Predicting what helps a binder grip a PadR family regulator

The target is a PadR family transcriptional regulator from Thermotogae; the sequence shown may be one domain of it.

Target sequence: MNERHLFVKFPRMWHHAMILLLLMDKPSHGYELFERMSEFGCKVTGTGPKGNLYRFLQELEEQNLISCSWEHSGNGPGRKIYYITPTGIRKIKILQNDFRRIQSRIEHFMHRSEDLIEERVTEQKLR
Starting binder design: SEEDEKDEAMYEAMMKALAKFMLKVAELKKKGELNEESAKKLVEKFKDKALKEFKNDPKLRKYYSDDEIEMPVNFLKFLFSLISQKVLNQ

Modelled complex:
């Protein structure tokens, strides 16, 4: 995957990685996971309530990176609890390498943006 | 490939949005009008502009729904914040 494709795909990769990392810390229900992601500074948006989060969970489950079980409390309908799988733990290692590549790309972007901003500040006429 | 075309269209749109933001940051800095408050307002303004522009871009609408556009725009907002904070710390 070239660097431009990696850069564009980073937001989805980031959300997948955050879910995997949080579930490696502890299993969670979907609502709890939504709150935990928000506290970590990773907002999940979409039309309808939590729609993007459940899409990510479905994608991760289809790749066998997470699994779920039904948990029934005496006070309500059953809820899915999500767990990271051994395959999901291995995916975190792969994502670490991808994130190092993305980090290098962001560093290059920051350097280039500093140069371009400096050129505009020192050059004639910004309007 | 079709996936390559989709990614290139989004990459191009993101780079244009970043360029517009960088030019405005430079303008405010040159005028002495860049501070923590104005930077935060600028980030929100340009995030909202990018969201509207992406939703109305025919090249993006070929591949992306409204919901699919929000995530790249939120990534842009993060990058706008990094740029403004870097410039403020100079």
């Amino acid at each position: 995957m070239n660097e431009r494709h990696l850069f564009v795909k980073f937001p989805r990769m980031w959300h997948h990685a955050m879910i995997l990392l949080l579930l490696m810390d502890k299993p969670s229900h979907g609502y709890e996971l939504f709150e935990r992601m928000s506290e970590f500074g990773c907002k999940v948006t979409g039309t309808g309530p939590k729609g993007n989060l459940y899409r990510f969970l479905q994608e991760l489950e289809e790749q066998n990176l997470i699994s779920c079980s039904w948990e029934h409390s005496g006070n309500g309908p059953g809820r899915k609890i999500y767990y990271i799988t051994p395959t999901g733990i291995r995916k975190i290692k792969i994502l670490q390498n991808d994130f190092r590549r993305i980090q290098s790309r962001i560093e290059h972007f920051m350097h280039r943006s500093e140069d371009l901003i400096e050129e505009r500040v020192t050059e004639q006429k910004l309007r | 490939s079709e996936e390559d075309e989709k990614d290139e269209a989004m990459y191009e749109a993101m780079m244009k949005a970043l360029a517009k933001f960088m030019l405005k940051v430079a303008e405010l800095k040159k005028k002495g009008e860049l501070n923590e408050e104005s930077a935060k307002k600028l980030v929100e303004k340009f995030k909202d502009k990018a969201l509207k522009e992406f939703k109305n871009d025919p090249k993006l609408r070929k591949y992306y729904s409204d919901d699919e556009i929000e995530m790249p725009v939120n990534f842009l907002k993060f990058l706008f914040s990094l740029i403004s904070q870097k410039v403020l710390n100079q």

The structures and the outcomes below are all computed predictions; no binding has been measured in an assay.

With the starting design as the baseline, does the L18R, E27V, E70K mutant still hold onto the target as well as before?

Result: No, it is predicted to hold on far less well, and the baseline stays. Leu18, on the binder's helix 1, lies against the target's Phe109. Glu27 has no steady partner on the target, and Glu70, on helix 4, only grazes the target's Gly46. The mutant has no reliable modelled complex, so its new contacts are unknown. A likely factor is the charge that L18R places beside an aromatic ring, though the three substitutions are not separated.

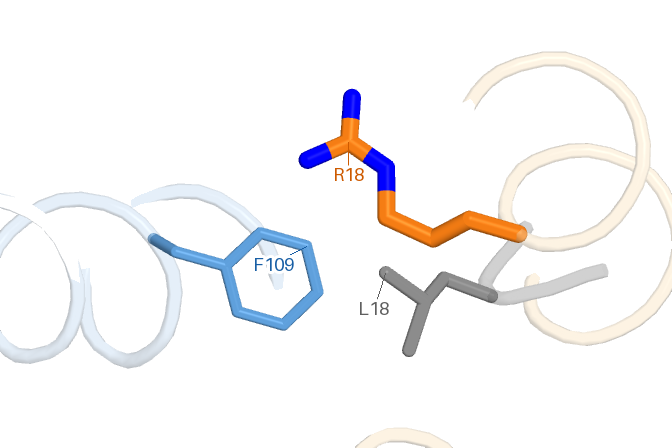
Close-up of L18R, with the old side chain in gray, the new one in orange and the target's Phe109 in blue. Throughout, dashed lines are the polar contacts of just the one model drawn; some don't hold up in repeat predictions, and the text doesn't count them.

Assume Y11D and F75L are introduced together. Is binding to the target predicted to drop?

Result: Yes, it is predicted to drop sharply, and the baseline is unchanged. Tyr11, on helix 1, covers the target's Arg4, Phe7 and Val8 and hydrogen-bonds to its Arg105. Phe75, on helix 4, sits against the target's Phe7, Phe10 and Pro11. No dependable pose shows what replaces these contacts. Both substitutions remove an aromatic ring from a largely nonpolar surface, which probably costs contact.

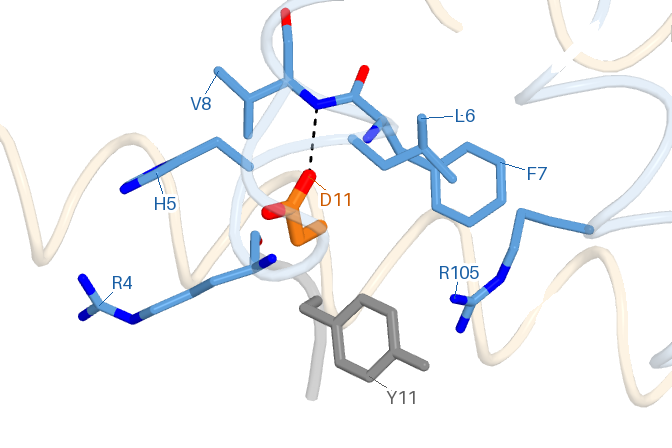
Close-up of Y11D near the target's Arg4, Phe7, Val8 and Arg105.

Can E3D combined with I83W be regarded as beneficial for engagement of the target?

Result: No, the pair is predicted to be strongly detrimental, and the baseline stays. Glu3, near the start of helix 1, forms a salt bridge with the target's Lys9, and E3D keeps the negative charge on a shorter side chain. Ile83, on helix 4, rests on the target's Phe109. The mutant's complex is not predicted with confidence. Tryptophan may simply be too bulky at position 83, but E3D could contribute too.

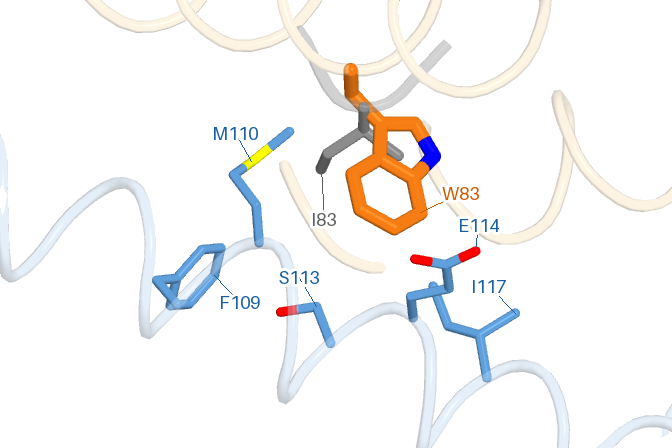
Close-up of I83W near the target's Phe109, Met110, Ser113, Glu114 and Ile117.

Does the Y64W, K86R mutant still hold onto the target as well as before?

Result: Yes, and it is predicted to hold on better, so it becomes the new baseline. Tyr64, in a loop of the binder, only brushes the target's Val8, whereas Trp64 settles firmly against it. On helix 4, Arg86 keeps what Lys86 had: contact with the target's Met110 and Glu114, including a salt bridge to Glu114. The larger aromatic surface at position 64 is a plausible source of the gain, though neither substitution is tested alone.

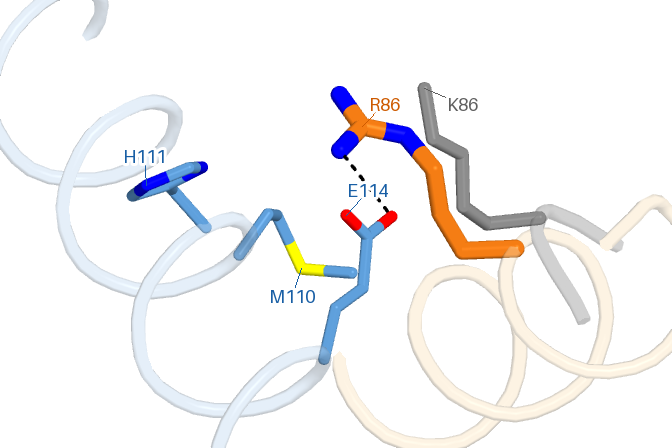
Close-up of K86R near the target's Met110, His111 and Glu114.

Assume E8Q and L18D are introduced. Is binding to the target predicted to drop?

Result: Yes, it is predicted to drop, and the Trp64, Arg86 baseline is kept. On helix 1, Glu8 has a salt bridge with the target's Arg4; Gln8 replaces it with a hydrogen bond. Asp18 still touches the target's Phe109, as Leu18 did. Nearby, Ala26 loses the target's Arg120, while Met15 gains Phe109. An acid is probably a poorer match than leucine for an aromatic ring, but the share of each substitution is unknown.

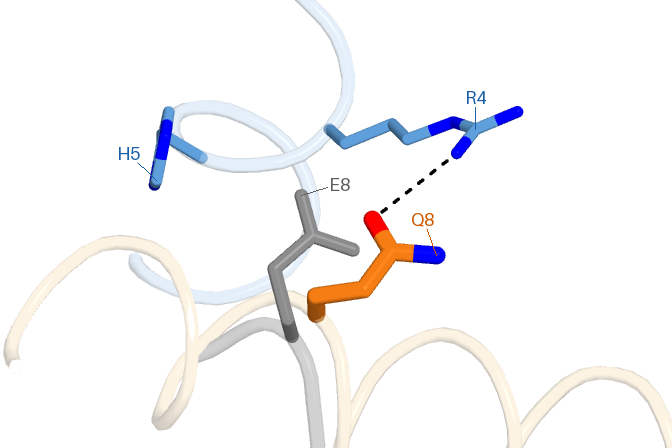
Close-up of E8Q near the target's Arg4 and His5.

Can D7Y, L79I and I83L together be regarded as beneficial for engagement of the target?

Result: No, the trio is predicted to be detrimental, and the baseline stands. Asp7, on helix 1, touches the target's His5 and Val8 and pairs with its Lys9; Tyr7 gives up the salt bridge but lies against all three residues. On helix 4, Ile79 keeps Leu79's contact with the target's Phe7, while Leu83 keeps Met110 but loses Phe109. Those losses may matter, yet the contacts do not show which substitution is responsible.

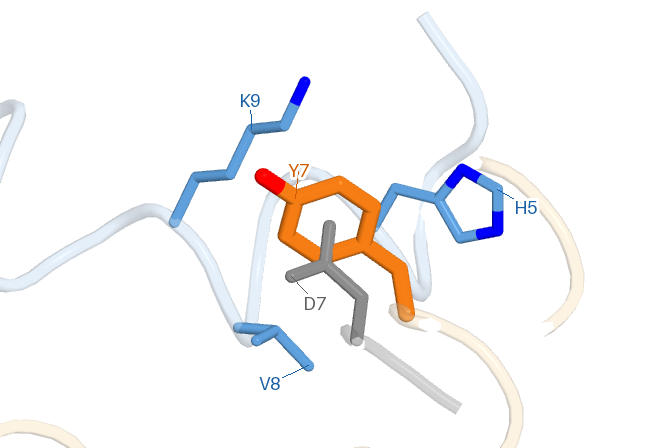
Close-up of D7Y near the target's His5, Val8 and Lys9.

Does the D7H, W64V, F75Y mutant still hold onto the target as well as before?

Result: No, it is predicted to hold on far less well, and the baseline does not change. Asp7 supplies the salt bridge to the target's Lys9, Trp64 covers its Val8, and Phe75 fits against its Phe7, Phe10 and Pro11. What the new side chains do is unclear, because the modelled complex is not trustworthy. W64V shrinks a side chain that covers Val8, a plausible cost, but the other two substitutions may weigh as much.

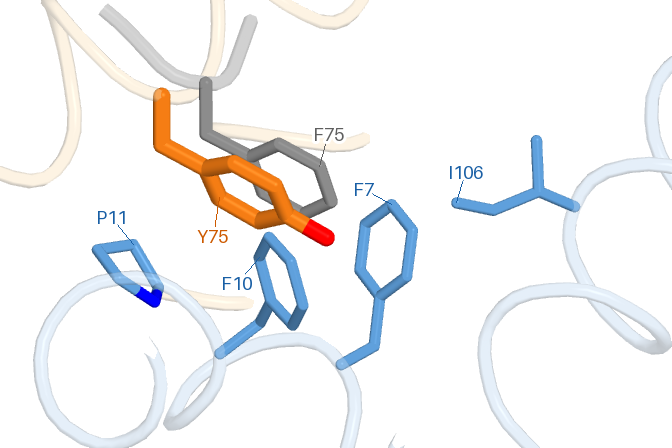
Close-up of F75Y near the target's Phe7, Phe10, Pro11 and Ile106.

Assume Y11L, D67S and I83L are introduced. Is binding to the target predicted to drop?

Result: Yes, a large drop is predicted, and the baseline remains. Tyr11 lies across the target's Arg4, Phe7 and Val8. Asp67, on helix 4, just reaches the target's Thr47, and Ile83 rests on Phe109 and Met110. The new contacts cannot be read, as the predicted pose is unreliable. Y11L keeps a nonpolar side chain but loses the aromatic ring, which is a possible reason for the fall.

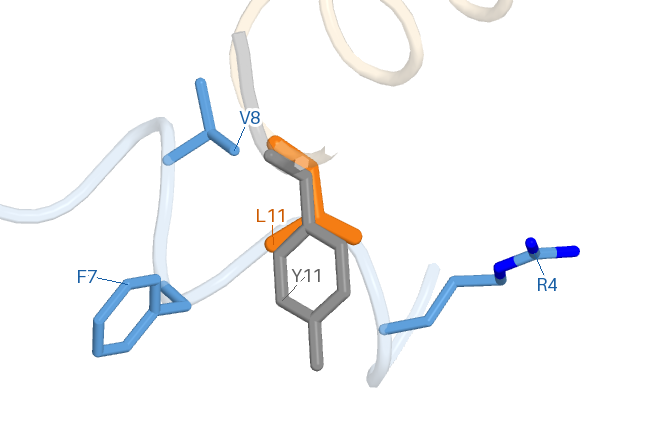
Close-up of Y11L near the target's Arg4, Phe7 and Val8.

Can D7Y, E8D and I83L together be regarded as beneficial for engagement of the target?

Result: Yes, the set is predicted to be beneficial, and this mutant becomes the baseline. Tyr7 trades the salt bridge with the target's Lys9 for broad contact with His5, Val8 and Lys9. Asp8 gives up Glu8's salt bridge to Arg4 and hydrogen-bonds to His5. Leu83 leaves Phe109 but reaches Met110, Ser113 and Ile117, a wider and mostly nonpolar contact that may help. D7Y and I83L also occur in the weaker mutant with L79I, so the difference lies in having E8D, lacking L79I, or both.

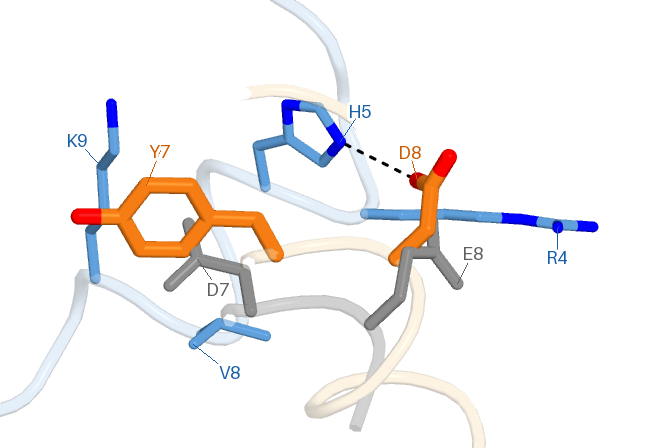
Close-up of D7Y and E8D near the target's Arg4, His5, Val8 and Lys9.

Does the F75D, L79M mutant still hold onto the target as well as before?

Result: No, it is predicted to hold on far less well, and the baseline is retained. Both positions are on helix 4. Phe75 touches the target's Phe7, Phe10, Pro11 and Ile106, and Leu79 touches Phe7, Ile106 and Met110. The mutant yields no confident complex. F75D puts a negative charge where every neighbor listed is nonpolar, a likely penalty, while the effect of L79M remains unknown.

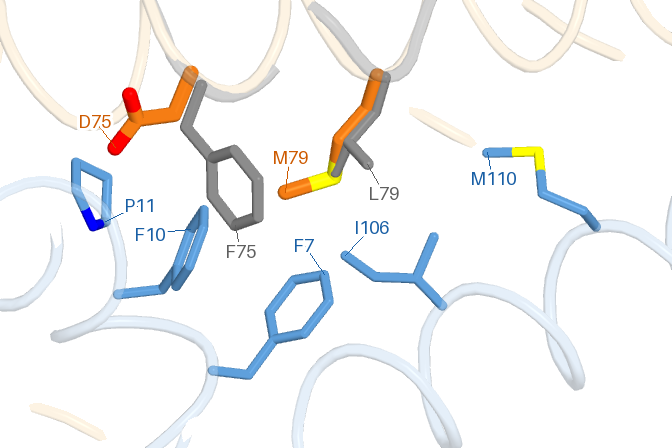
Close-up of F75D and L79M, laid onto the earlier design's pose, near the target's Phe7, Phe10, Pro11, Ile106 and Met110.

Assume E3K, Y7R and M22E are introduced. Is binding to the target predicted to drop?

Result: Yes, it is predicted to drop steeply, and the baseline holds. All three positions are on helix 1. Glu3 lies at the edge of the target's Lys9, Tyr7 covers His5, Val8 and Lys9, and Met22 contacts Ser113, Leu116 and Ile117. The new arrangement is not reliably modelled. Two added positive charges near the target's Lys9 probably repel it, though M22E also brings a charge to a largely nonpolar patch.

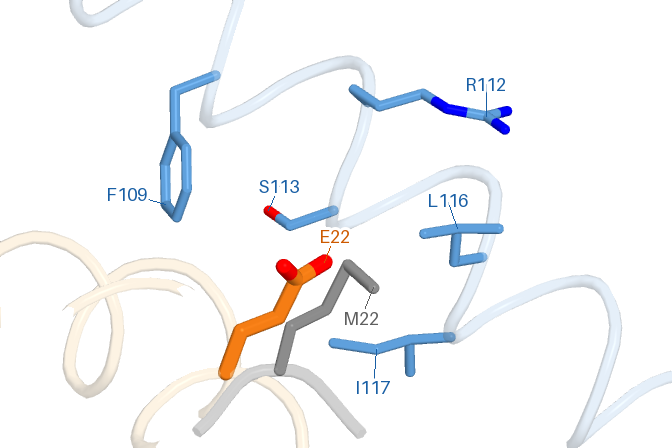
Close-up of M22E near the target's Phe109, Arg112, Ser113, Leu116 and Ile117.

Can Y11F combined with L83Q be regarded as beneficial for engagement of the target?

Result: No, the pair is predicted to be strongly detrimental, and the baseline stays. Phe11 still covers the target's Arg4, Phe7 and Val8 but loses the tyrosine's hydrogen bond to Arg105. Gln83 keeps Met110 and hydrogen-bonds to Ser113, yet loses Ile117. Phe75 also loses Ile106. Swapping a nonpolar side chain for a polar one at position 83 may explain part of the fall, but the missing hydroxyl at position 11 may count as well.

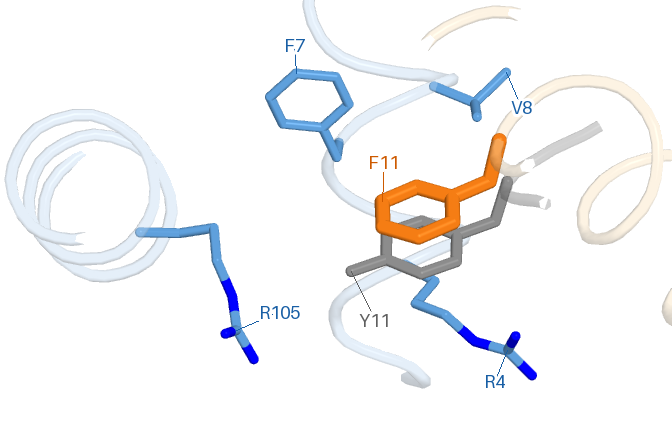
Close-up of Y11F near the target's Arg4, Phe7, Val8 and Arg105.

Does the A26D, K30R, L83I mutant still hold onto the target as well as before?

Result: No, it is predicted to hold on far less well, so the baseline is kept. On helix 1, Asp26 keeps Ala26's contact with the target's Ile117 but loses Arg120, and Arg30 swaps Lys30's contact with Val121 for a glancing one with Gln124. On helix 4, Ile83 retains only Met110 of Leu83's partners. The drop fits this shared loss of contact, but no single substitution can be blamed.

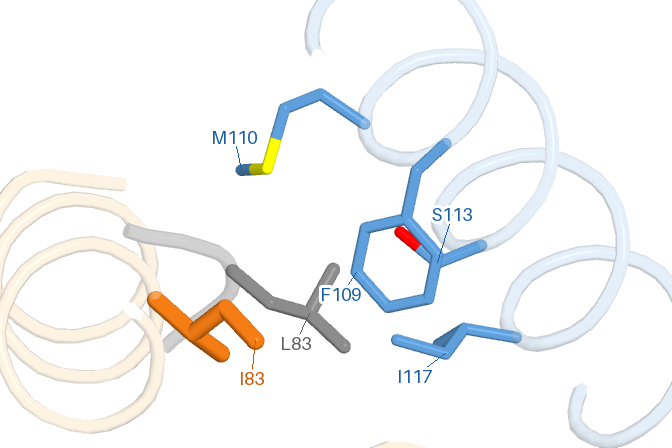
Close-up of L83I near the target's Phe109, Met110, Ser113 and Ile117.

Assume K29T, K30W and F75M are introduced. Is binding to the target predicted to drop?

Result: Yes, it is predicted to drop a great deal, and the baseline is unchanged. Lys29 and Lys30, toward the end of helix 1, both lie along the target's Val121. Phe75 again holds Phe7, Phe10, Pro11 and Ile106. The prediction gives no dependable pose to compare. F75M keeps a nonpolar side chain but removes the aromatic ring, a plausible loss, and the changes at the lysines remain entangled with it.

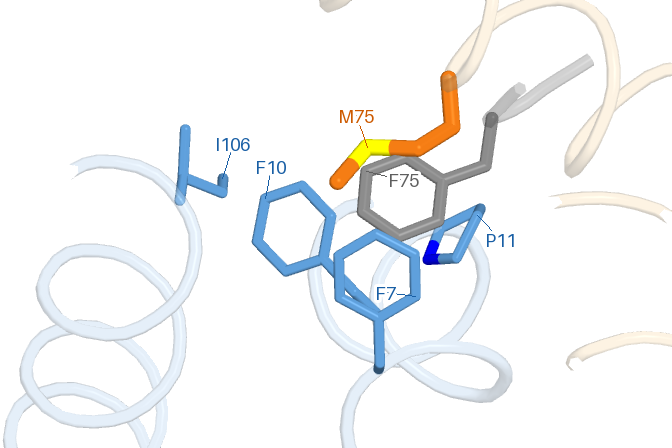
Close-up of F75M near the target's Phe7, Phe10, Pro11 and Ile106.

Can L23I combined with F75L be regarded as beneficial for engagement of the target?

Result: No, the pair is predicted to be detrimental, and the baseline stays. Leu23, on helix 1, touches the target's Arg120, which Ile23 hardly reaches. Leu75 keeps Phe7, Phe10 and Pro11 but loses Ile106, and Leu79 no longer reaches Met110. The smaller side chain at position 75 probably fills the site less well, although L23I is not ruled out as a cause.

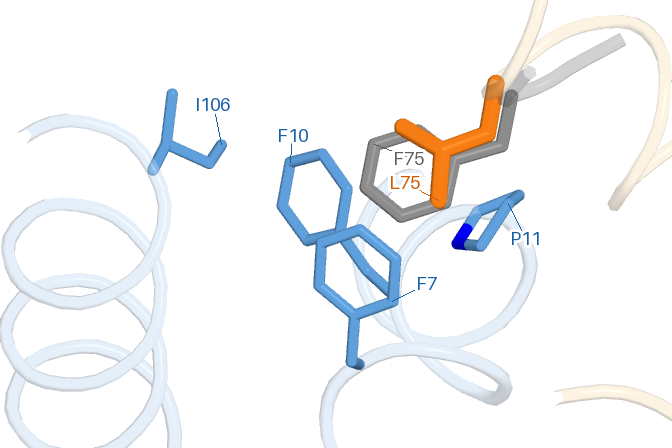
Close-up of F75L near the target's Phe7, Phe10, Pro11 and Ile106.

Does the M22V, L23S, E68D mutant still hold onto the target as well as before?

Result: Yes, and it is predicted to hold on better, so it becomes the baseline. Val22 keeps the target's Ser113 and Ile117 but drops Leu116, and Ser23 gives up Leu23's contact with Arg120. On helix 4, Glu68 has no steady partner, whereas Asp68 forms salt bridges with the target's Arg12 and Arg55. Neighboring Asp67 gains a hydrogen bond to Thr47. The new charge pairing probably outweighs the losses on helix 1, but the substitutions are not tested singly.

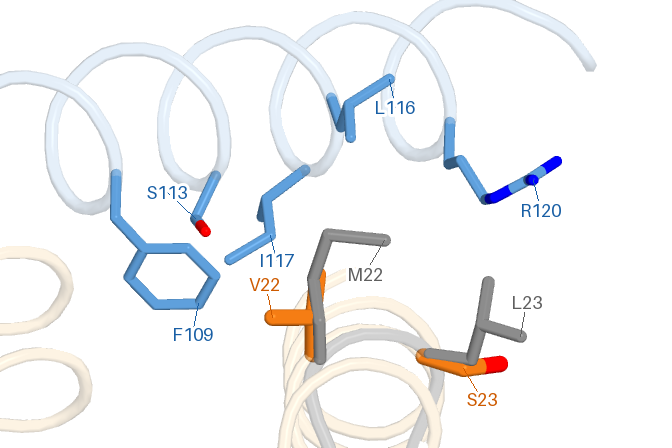
Close-up of M22V and L23S near the target's Phe109, Ser113, Leu116, Ile117 and Arg120.

Assume A26Y and L82W are introduced. Is binding to the target predicted to drop?

Result: Yes, a large drop is predicted, and the baseline remains. Tyr26 loses the target's Ile117 but gains Val121 and Gln124, with hydrogen bonds to Gln124 and to the backbone of Arg120 and Val121. Trp82, on helix 4, keeps Leu82's contact with Met110 and adds Ile106. Elsewhere, Val25 loses Ile117 and Phe75 loses Ile106. The contacts do not clearly explain so large a fall; the bulk of the two new side chains may disturb their surroundings.

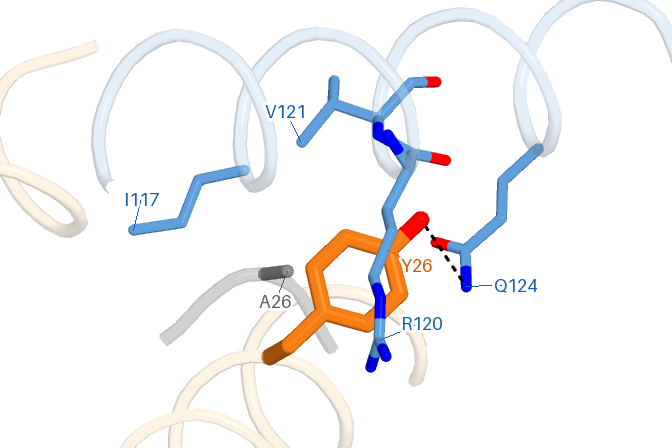
Close-up of A26Y near the target's Ile117, Arg120, Val121 and Gln124.

Can D8Q, M10W and D67E together be regarded as beneficial for engagement of the target?

Result: No, the trio is predicted to be detrimental, and the baseline is kept. Gln8 exchanges Asp8's hydrogen bond to the target's His5 for one to Arg4. Trp10 stays on Val8, as Met10 does, but Trp64 loses that residue. Glu67 still touches Thr47, yet lacks Asp67's hydrogen bond to it and salt bridge with Arg55. Losing that charge pairing is a likely cost, with the other two substitutions as possible contributors.

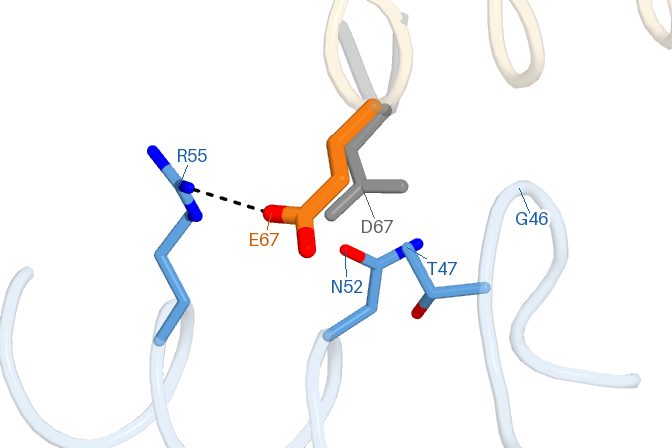
Close-up of D67E near the target's Gly46, Thr47, Asn52 and Arg55.

The best design overall is therefore the mutant that brought in M22V, L23S and E68D on top of D7Y, E8D, I83L, Y64W and K86R. It is predicted to bind far better than the starting design, with a confidently modelled interface.

Final binder design: SEEDEKYDAMYEAMMKALAKFVSKVAELKKKGELNEESAKKLVEKFKDKALKEFKNDPKLRKYWSDDDIEMPVNFLKFLFSLLSQRVLNQ

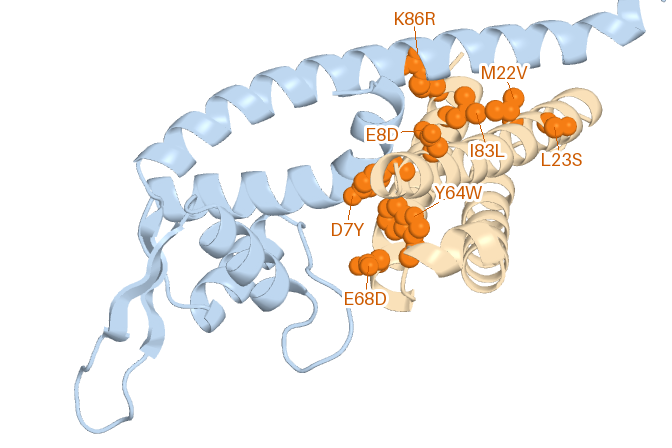
The whole final complex, with the target in pale blue, the binder in pale orange and the side chains that differ from the start as orange spheres.

What does this target want from a binder? The predictions favor two binder helices, 1 and 4, that present nonpolar side chains to the target's Phe7, Phe10, Pro11, Ile106, Phe109, Met110 and Ile117. Phenylalanine is favored at position 75: mutants with leucine, methionine, tyrosine or aspartate there all fall. Tyrosine is favored at position 11, where phenylalanine, leucine and aspartate all appear in much weaker mutants. Leucine suits positions 18, 79, 82 and 83, valine suits 22, and a small alanine suits 26. Tryptophan at 64 and tyrosine at 7 both appear in improved designs.

Around this core, the predictions favor charges that match the target's: acids at positions 3, 67 and 68, facing Lys9, Arg55 and Arg12, and arginine at 86, facing Glu107 and Glu114. Aspartate at position 8, beside His5, belongs to an improved set.

The predictions advise against charged side chains at positions 18, 22 and 75, added positive charge near Lys9, and tryptophan at 83. They also warn against judging by contacts alone, since A26Y with L82W gains several and still falls. Because every mutant here combines substitutions, each of these lessons is a lead to test singly, not a settled rule.